A lysine on a loop, paired with an aspartate of the starting antibody, marks this site on a GNAT family acetyltransferase from Bacillota. The binder is an antibody Fv. All structures and outcomes here are computed, so a prediction, not an assay, decides each verdict.

Target sequence: MKKLLDTCLAHFKLRFAEIEDVSLILSFIKELADYEKMLSEVVATEEDLRRSLFEQKTAEVIIGEYKNEPIAFALFFHNFSTFLGRPGIYLEDLYVKPEMRGKGMGKIILSYMAKLAIDRKCGRLE

Starting binder: VH: QVQLQESGPGLVKPSQTLSLTCSFSGFSLTNKRNNVGWIRQPSGKGLEWLAHIKSDGTTNYNPSLKSRLTISKDTSKNQVSLKITSVTAADTAVYFCARLLYLGDFFDSWGQGTLVTVSS VL: DIQMTQSTSSLSASVGDRVTITCRASQSIDGDLNWYQQKPGKAVKLLIYWVDKLQSGVPSRFSGSGSGTDYTLTISSLQQEDFATYFCQQSLDLPFTFGQGTKLEIK

The predicted pose of the binder on its target:
């Protein structure tokens, strides 16, 4: 079973994505692109995502679930600061489904990302 | 434009089954975002949620009515029905149907209501 | 079950007044609090969802606030069309429950 982490918002939980989530992640990427009017520029396939996210592990994904429904995701990767001599976290995508905006979920995910950066000894979060 | 309309019998005798139909337009139950629920209001009193049905057919009922409720849908006709068995005078009320937004769980569009009187 | 209490059943006010209607939950509802307006002969209308989010088409003189168990609806400058009954509703857990209503009347 996927491990769900409670948040300060009732019924809203976070989890790391697993390989079984590839289709879900692609659907979120397309929704975000559609919202930004860039859907036609999405060329990624499920196979691309499976390779890059779960085989090569070049980025990580956190999924937000509300009442057991996936309604948000954050995609991020580690970068490095040579001046600090420490890794950083770069947040590439943060998306909450439009129908769920207004409950502070984006802010909750950002707060978790900040905690994750501290726990991983990162020098910055971008 | 989202519109909902209730229809019902007006008058029902005690111990009979009350049947109500909600007909709606401007949205469809094929979209998971849309659920339909029933709320009632006795004269001069507050609002009581009764039941709702989701696009996937999942139903939820107010436990205070002790399983006297049955809610069903006909997605192709844009209709939702509610039955209340063994009615008493306490079931006299205006009955509303309303769209319940999935996961948001607020009622964003309401019908005008239909009065049902339970009297012998 | 979560009980919603609107301690004031009726309020009298004049056009132009600032009016505050309160709602208390029997337990914390994490901001899952909605406000509705009911006028005689008209459909019930959603005003505010999730404490302070204004529904499309609702005038900006309406606002909501609160947290935990205590919530308020404020009308900053009362208009003639605002005389109605106002209900709060929690949507955290089933059964969904409403306050008893606060009727706003002309003074």
């Amino acid at each position: 079973m996927k491990k769900l982490l409670d948040t300060c918002l009732a019924h809203f939980k976070l989890r790391f994505a697993e390989i079984e989530d590839v289709s879900l992640i692609l659907s979120f990427i397309k929704e975000l692109a559609d919202y930004e009017k860039m859907l036609s520029e999405v060329v990624a396939t499920e196979e691309d995502l499976r390779r890059s996210l779960f085989e090569q592990k070049t980025a990580e994904v956190i999924i937000g679930e509300y009442k057991n429904e996936p309604i948000a995701f954050a995609l991020f990767f580690h970068n490095f600061s040579t001046f600090l001599g420490r890794p950083g976290i770069y947040l590439e995508d943060l998306y909450v489904k439009p129908e769920m905006r207004g409950k502070g979920m984006g802010k909750i995910i950002l707060s978790y990302m900040a905690k994750l950066a501290i726990d991983r000894k990162c020098g910055r979060l971008e | 434009q989202v519109q909902l309309q209730e229809s019902g019998p007006g008058l029902v005798k005690p111990s009979q089954t009350l049947s109500l139909t909600c007909s709606f337009s401007g949205f469809s139950l094929t979209n998971k975002r849309n659920n339909v629920g029933w709320i009632r209001q006795p004269s001069g009193k507050g609002l009581e949620w009764l039941a709702h049905i989701k696009s996937d057919g999942t139903t939820n009922y107010n436990p205070s009515l002790k399983s006297r409720l049955t809610i069903s849908k006909d997605t192709s006709k844009n209709q939702v029905s509610l039955k209340i068995t063994s009615v008493t005078a306490a079931d006299t009320a205006v009955y509303f149907c309303a769209r319940l937004l999935y996961l948001g769980d607020f009622f964003d569009s309401w019908g005008q209501g239909t009065l049902v009187t339970v009297s012998s | 079950d979560i009980q919603m209490t609107q301690s004031t059943s009726s309020l009298s006010a004049s056009v132009g007044d600032r009016v505050t209607i309160t709602c208390r939950a029997s337990q914390s509802i994490d901001g899952d609090l909605n406000w509705y307006q009911q006028k005689p002969g008209k459909a019930v209308k959603l005003l505010i969802y999730w404490v302070d989010k204004l529904q499309s088409g609702v005038p900006s003189r309406f606002s909501g606030s609160g947290s935990g168990t205590d919530y308020t609806l404020t009308i900053s400058s009362l208009q003639q069309e605002d005389f109605a009954t106002y209900f709060c509703q929690q949507s955290l857990d089933l059964p969904f429950t409403f306050g008893q209503g606060t009727k706003l009347e002309i003074k």

Binder residues carry H: for the heavy chain or L: for the light, while target residues, such as that lysine, K67, have no prefix. Numbering is sequential along each chain rather than by an antibody scheme. Each mutant is made from and compared with the baseline, the best design so far.

## L:S91D

L:S91, in CDR-L3, only grazes K67. Is L:S91D predicted to improve, impair or maintain binding?

It likely impairs binding. The mutant cannot be placed confidently on the target. A larger, charged side chain may be hard to accommodate here.

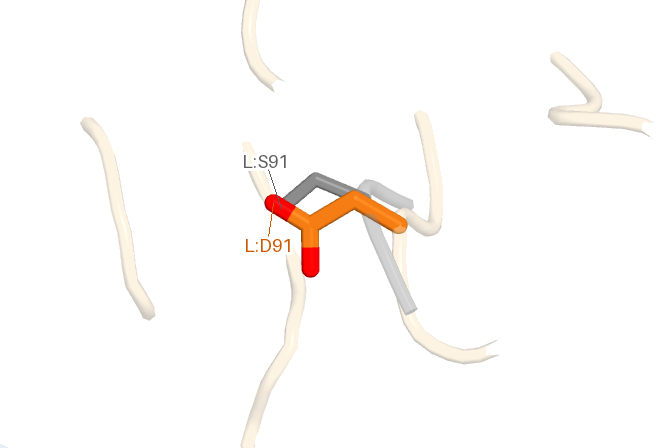
Close-up of L:S91D, with the old side chain gray and the new one orange; target residues, blue in close-ups, are too distant to be drawn here. Here and below, any dashes link polar atoms that lie close in one sampled model; the discussion ignores those that don't recur across predictions.

## H:D105S

H:D105, in CDR-H3, forms a salt bridge with K67. Up, down or flat: where does H:D105S send predicted binding?

Down. No reliable bound structure emerges. Serine is short and neutral, so the probable cost is the lost charge pairing with K67.

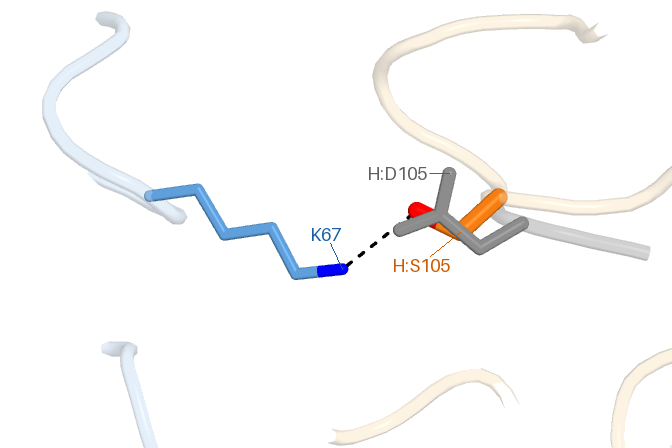
H:D105S is shown with target residue K67.

## H:R33K

H:R33, in CDR-H1, rests against the helix residue E99 and forms a salt bridge with it. Does H:R33K weaken or strengthen the modelled grip?

Neither: the modelled grip is essentially unchanged, and the baseline stays. Lysine only brushes E99, which suggests that this salt bridge adds little.

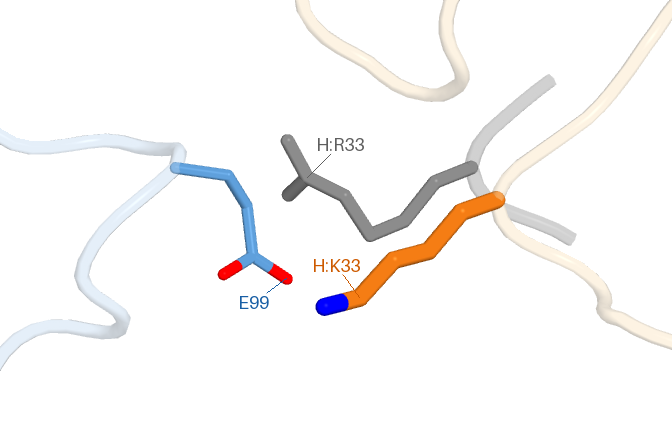
H:R33K is shown with target residue E99.

## H:N31T

H:N31, in CDR-H1, has no consistent contact with the target. Does H:N31T sacrifice predicted binding strength?

No, predicted strength is preserved, though the swap is not kept. Threonine makes no lasting contact either, which probably explains the indifference.

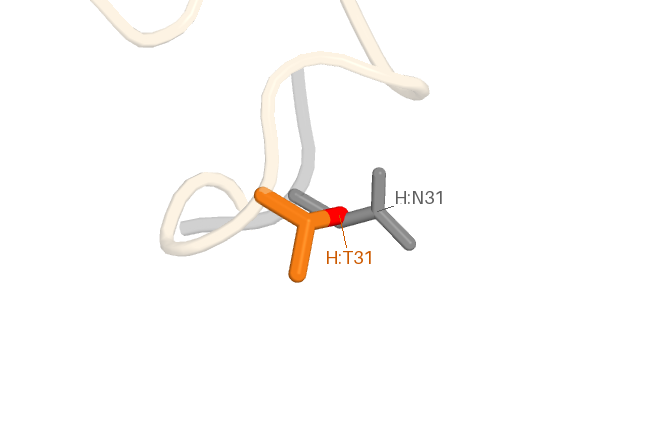
H:N31T is shown with no target residue near enough to draw.

## L:W50Y

L:W50, in CDR-L2, lies against M100 and K103. Would you expect L:W50Y to improve, impair or maintain binding?

It is predicted to impair binding, and the mutant's placement is uncertain. Tyrosine is aromatic too, but its smaller ring may cover less of the methionine and of the lysine's hydrocarbon stem.

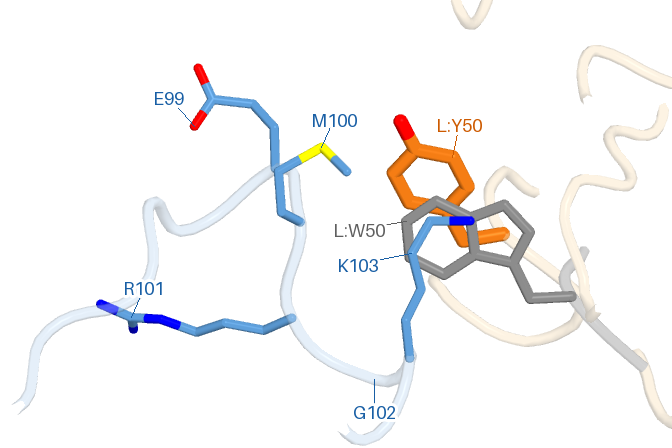
L:W50Y is shown with target residues E99 through K103.

## L:D32I

L:D32, in CDR-L1, makes a salt bridge with K103. Does L:D32I move computed binding up or down, or leave it flat?

Down. There is no trustworthy complex to inspect, but nonpolar isoleucine presumably deprives the charge on K103 of its partner.

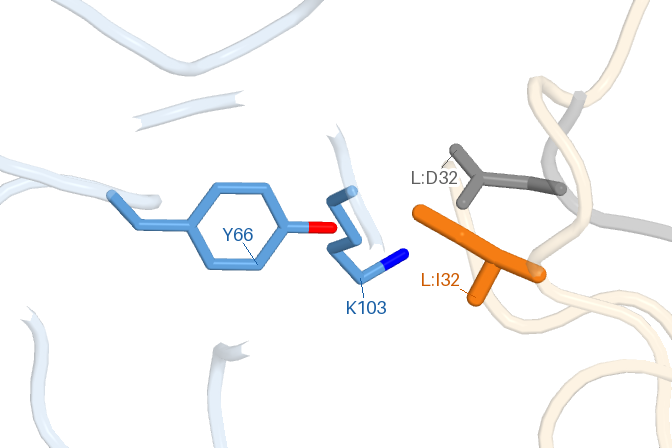
L:D32I is shown with target residues Y66 and K103.

## L:D30R

L:D30, in CDR-L1, sits against the loop residue A10 and hydrogen-bonds to its backbone. Does L:D30R strengthen or weaken the predicted hold?

It weakens the predicted hold, leaving no dependable binding arrangement. Arginine's long reach or positive charge may be unwelcome at a site that already carries several basic residues.

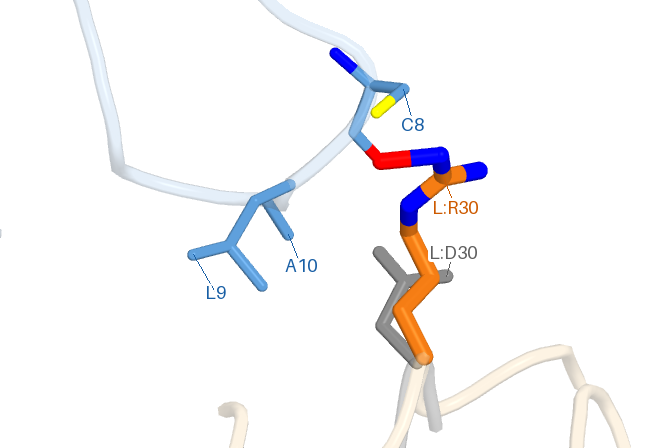
L:D30R is shown with target residues C8, L9 and A10.

## H:Y102H

H:Y102, in CDR-H3, leans on the strand residue E69 and hydrogen-bonds to it. Does H:Y102H give up any computed binding strength?

No, computed strength improves, and this mutant becomes the baseline. Histidine keeps both interactions, so the contacts alone do not explain the gain. Its compact ring may simply fit better beside the glutamate.

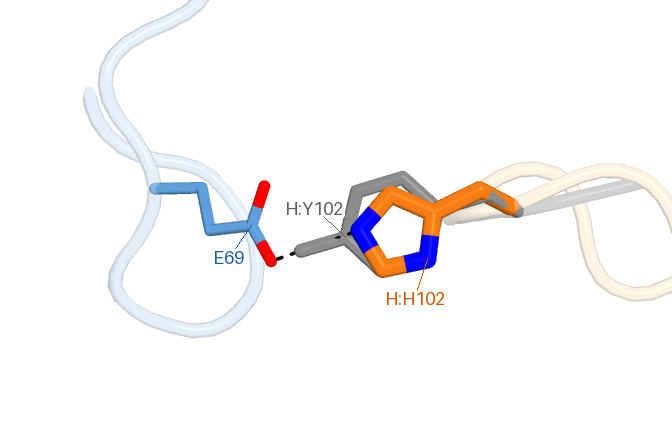
H:Y102H is shown with target residue E69.

## H:H102R

H:H102 now supplies the packing and hydrogen bond to E69. Is H:H102R expected to improve, impair or maintain binding?

It is expected to impair binding severely, and no convincing complex forms in the prediction. Although arginine complements glutamate in charge, the position seems to call for a ring rather than a long, flexible chain.

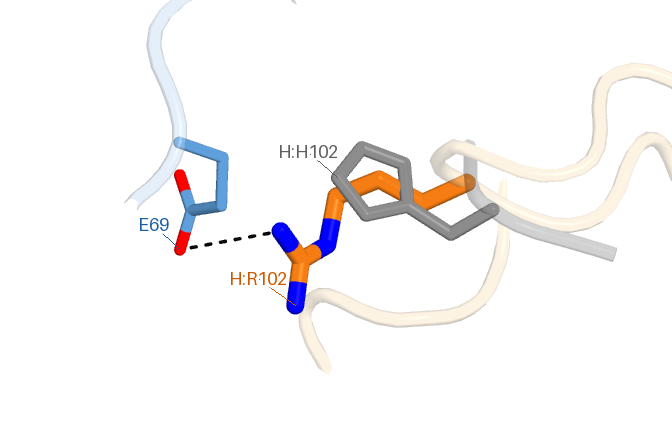
H:H102R is shown with target residue E69.

## L:W50Q

In this baseline, L:W50 spreads across M100, G102 and K103. Up, down or flat: how does L:W50Q affect modelled binding?

Far down. The new contacts cannot be read reliably, but polar glutamine probably cannot replace tryptophan's broad, largely nonpolar face.

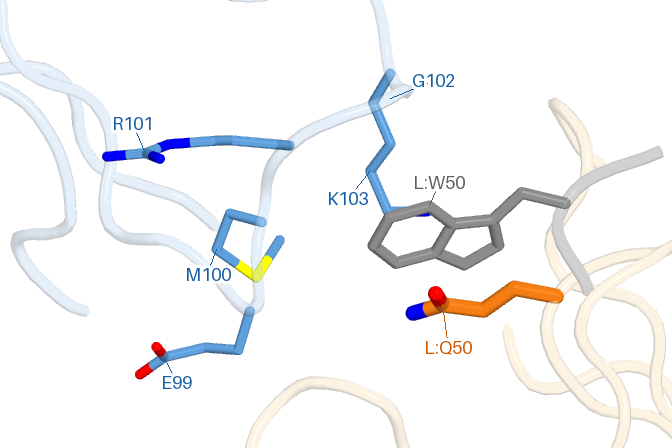
L:W50Q is shown with target residues E99 through K103.

## L:D30F

L:D30 still hydrogen-bonds to the backbone of A10. Does L:D30F loosen or tighten the predicted grip?

Neither: the predicted grip is about the same, so aspartate stays. Phenylalanine trades the hydrogen bond for packing against A10, while L:D32 gains a hydrogen bond to Y66. These changes may offset each other, which suggests that the trouble with arginine went beyond the loss of aspartate.

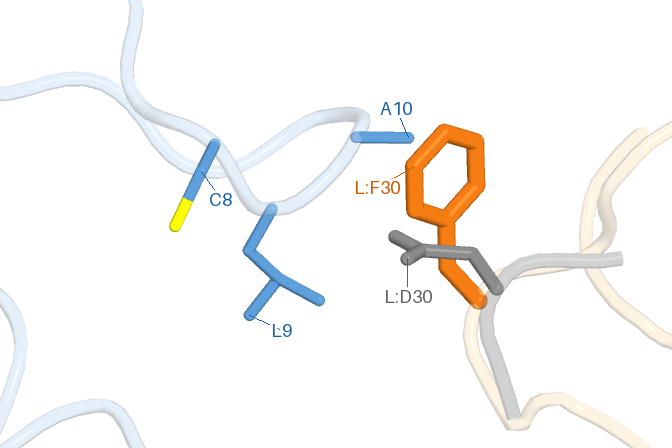
L:D30F is shown with target residues C8, L9 and A10.

## L:S91R

L:S91 still makes only glancing contact with K67. Does L:S91R sacrifice modelled binding strength?

Yes, a great deal of modelled strength is lost, and the binder has no well-defined position. As with aspartate, added bulk or charge is a plausible cause, and nearby lysines of the target may also repel arginine.

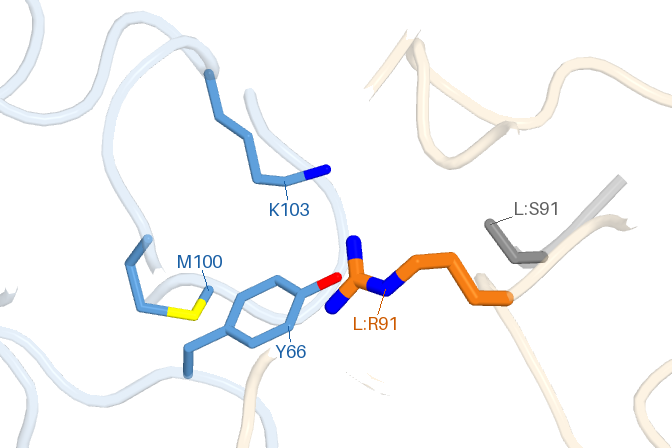
L:S91R is shown with target residues Y66, M100 and K103.

## L:S91G

L:S91G removes the side chain of that same serine, which scarcely reaches K67. Is it predicted to improve, impair or maintain binding?

It likely improves binding, and the swap joins H:Y102H in the baseline. The backbones of L:G91 and L:L92 both gain hydrogen bonds to K67, and L:D32 gains one to Y66. Glycine's small size and flexibility may let the loop present its backbone to the lysine.

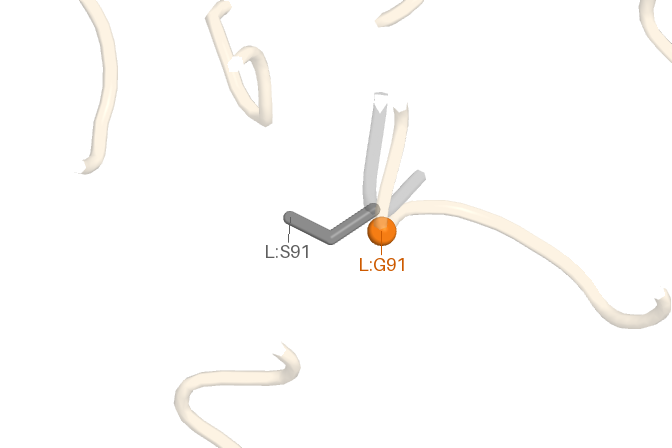
L:S91G is shown with no target residue near enough to draw.

## L:L92F

L:L92, in CDR-L3, nestles against A10 and H11 while its backbone hydrogen-bonds to K67. Is predicted binding up, down or flat with L:L92F?

Up, and the swap is kept. Phenylalanine retains those contacts and adds a hydrogen bond from its backbone to the target's H11. The flat ring may seat better against this loop.

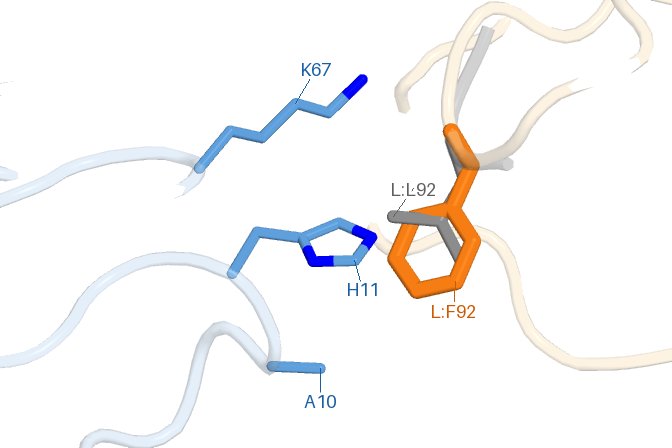
L:L92F is shown with target residues A10, H11 and K67.

## What this target wants

The best design carries H:Y102H, L:S91G and L:L92F. It is predicted to bind far better than the start, with a confidently modelled interface.

Final binder: VH: QVQLQESGPGLVKPSQTLSLTCSFSGFSLTNKRNNVGWIRQPSGKGLEWLAHIKSDGTTNYNPSLKSRLTISKDTSKNQVSLKITSVTAADTAVYFCARLLHLGDFFDSWGQGTLVTVSS VL: DIQMTQSTSSLSASVGDRVTITCRASQSIDGDLNWYQQKPGKAVKLLIYWVDKLQSGVPSRFSGSGSGTDYTLTISSLQQEDFATYFCQQGFDLPFTFGQGTKLEIK

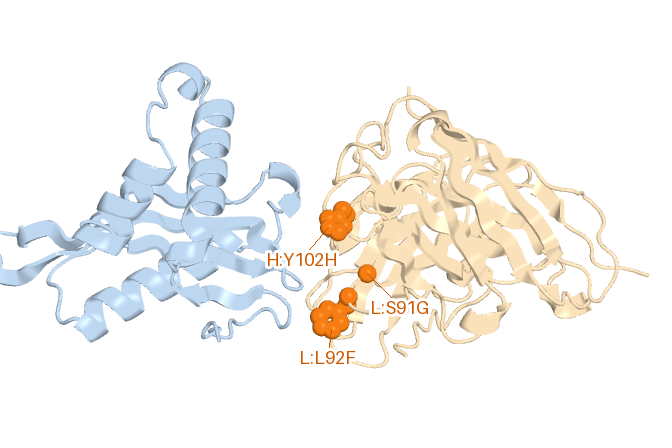
The whole final complex is shown with the target pale blue, the binder pale orange and the side chains that differ from the start as orange spheres.

The predictions favor aspartates at H:105 and L:32 to pair with the loop lysines K67 and K103, and glycine at L:91, where the CDR-L3 backbone also engages K67. They favor rings for packing: tryptophan at L:50 over M100 and K103, histidine at H:102 against E69, and phenylalanine at L:92 against A10 and H11.

There is predicted room for threonine at H:31, lysine at H:33 or phenylalanine at L:30. The predictions argue against removing either lysine's acidic partner, shrinking L:W50, putting a larger, charged residue at L:91, or placing arginine at L:30 or H:102.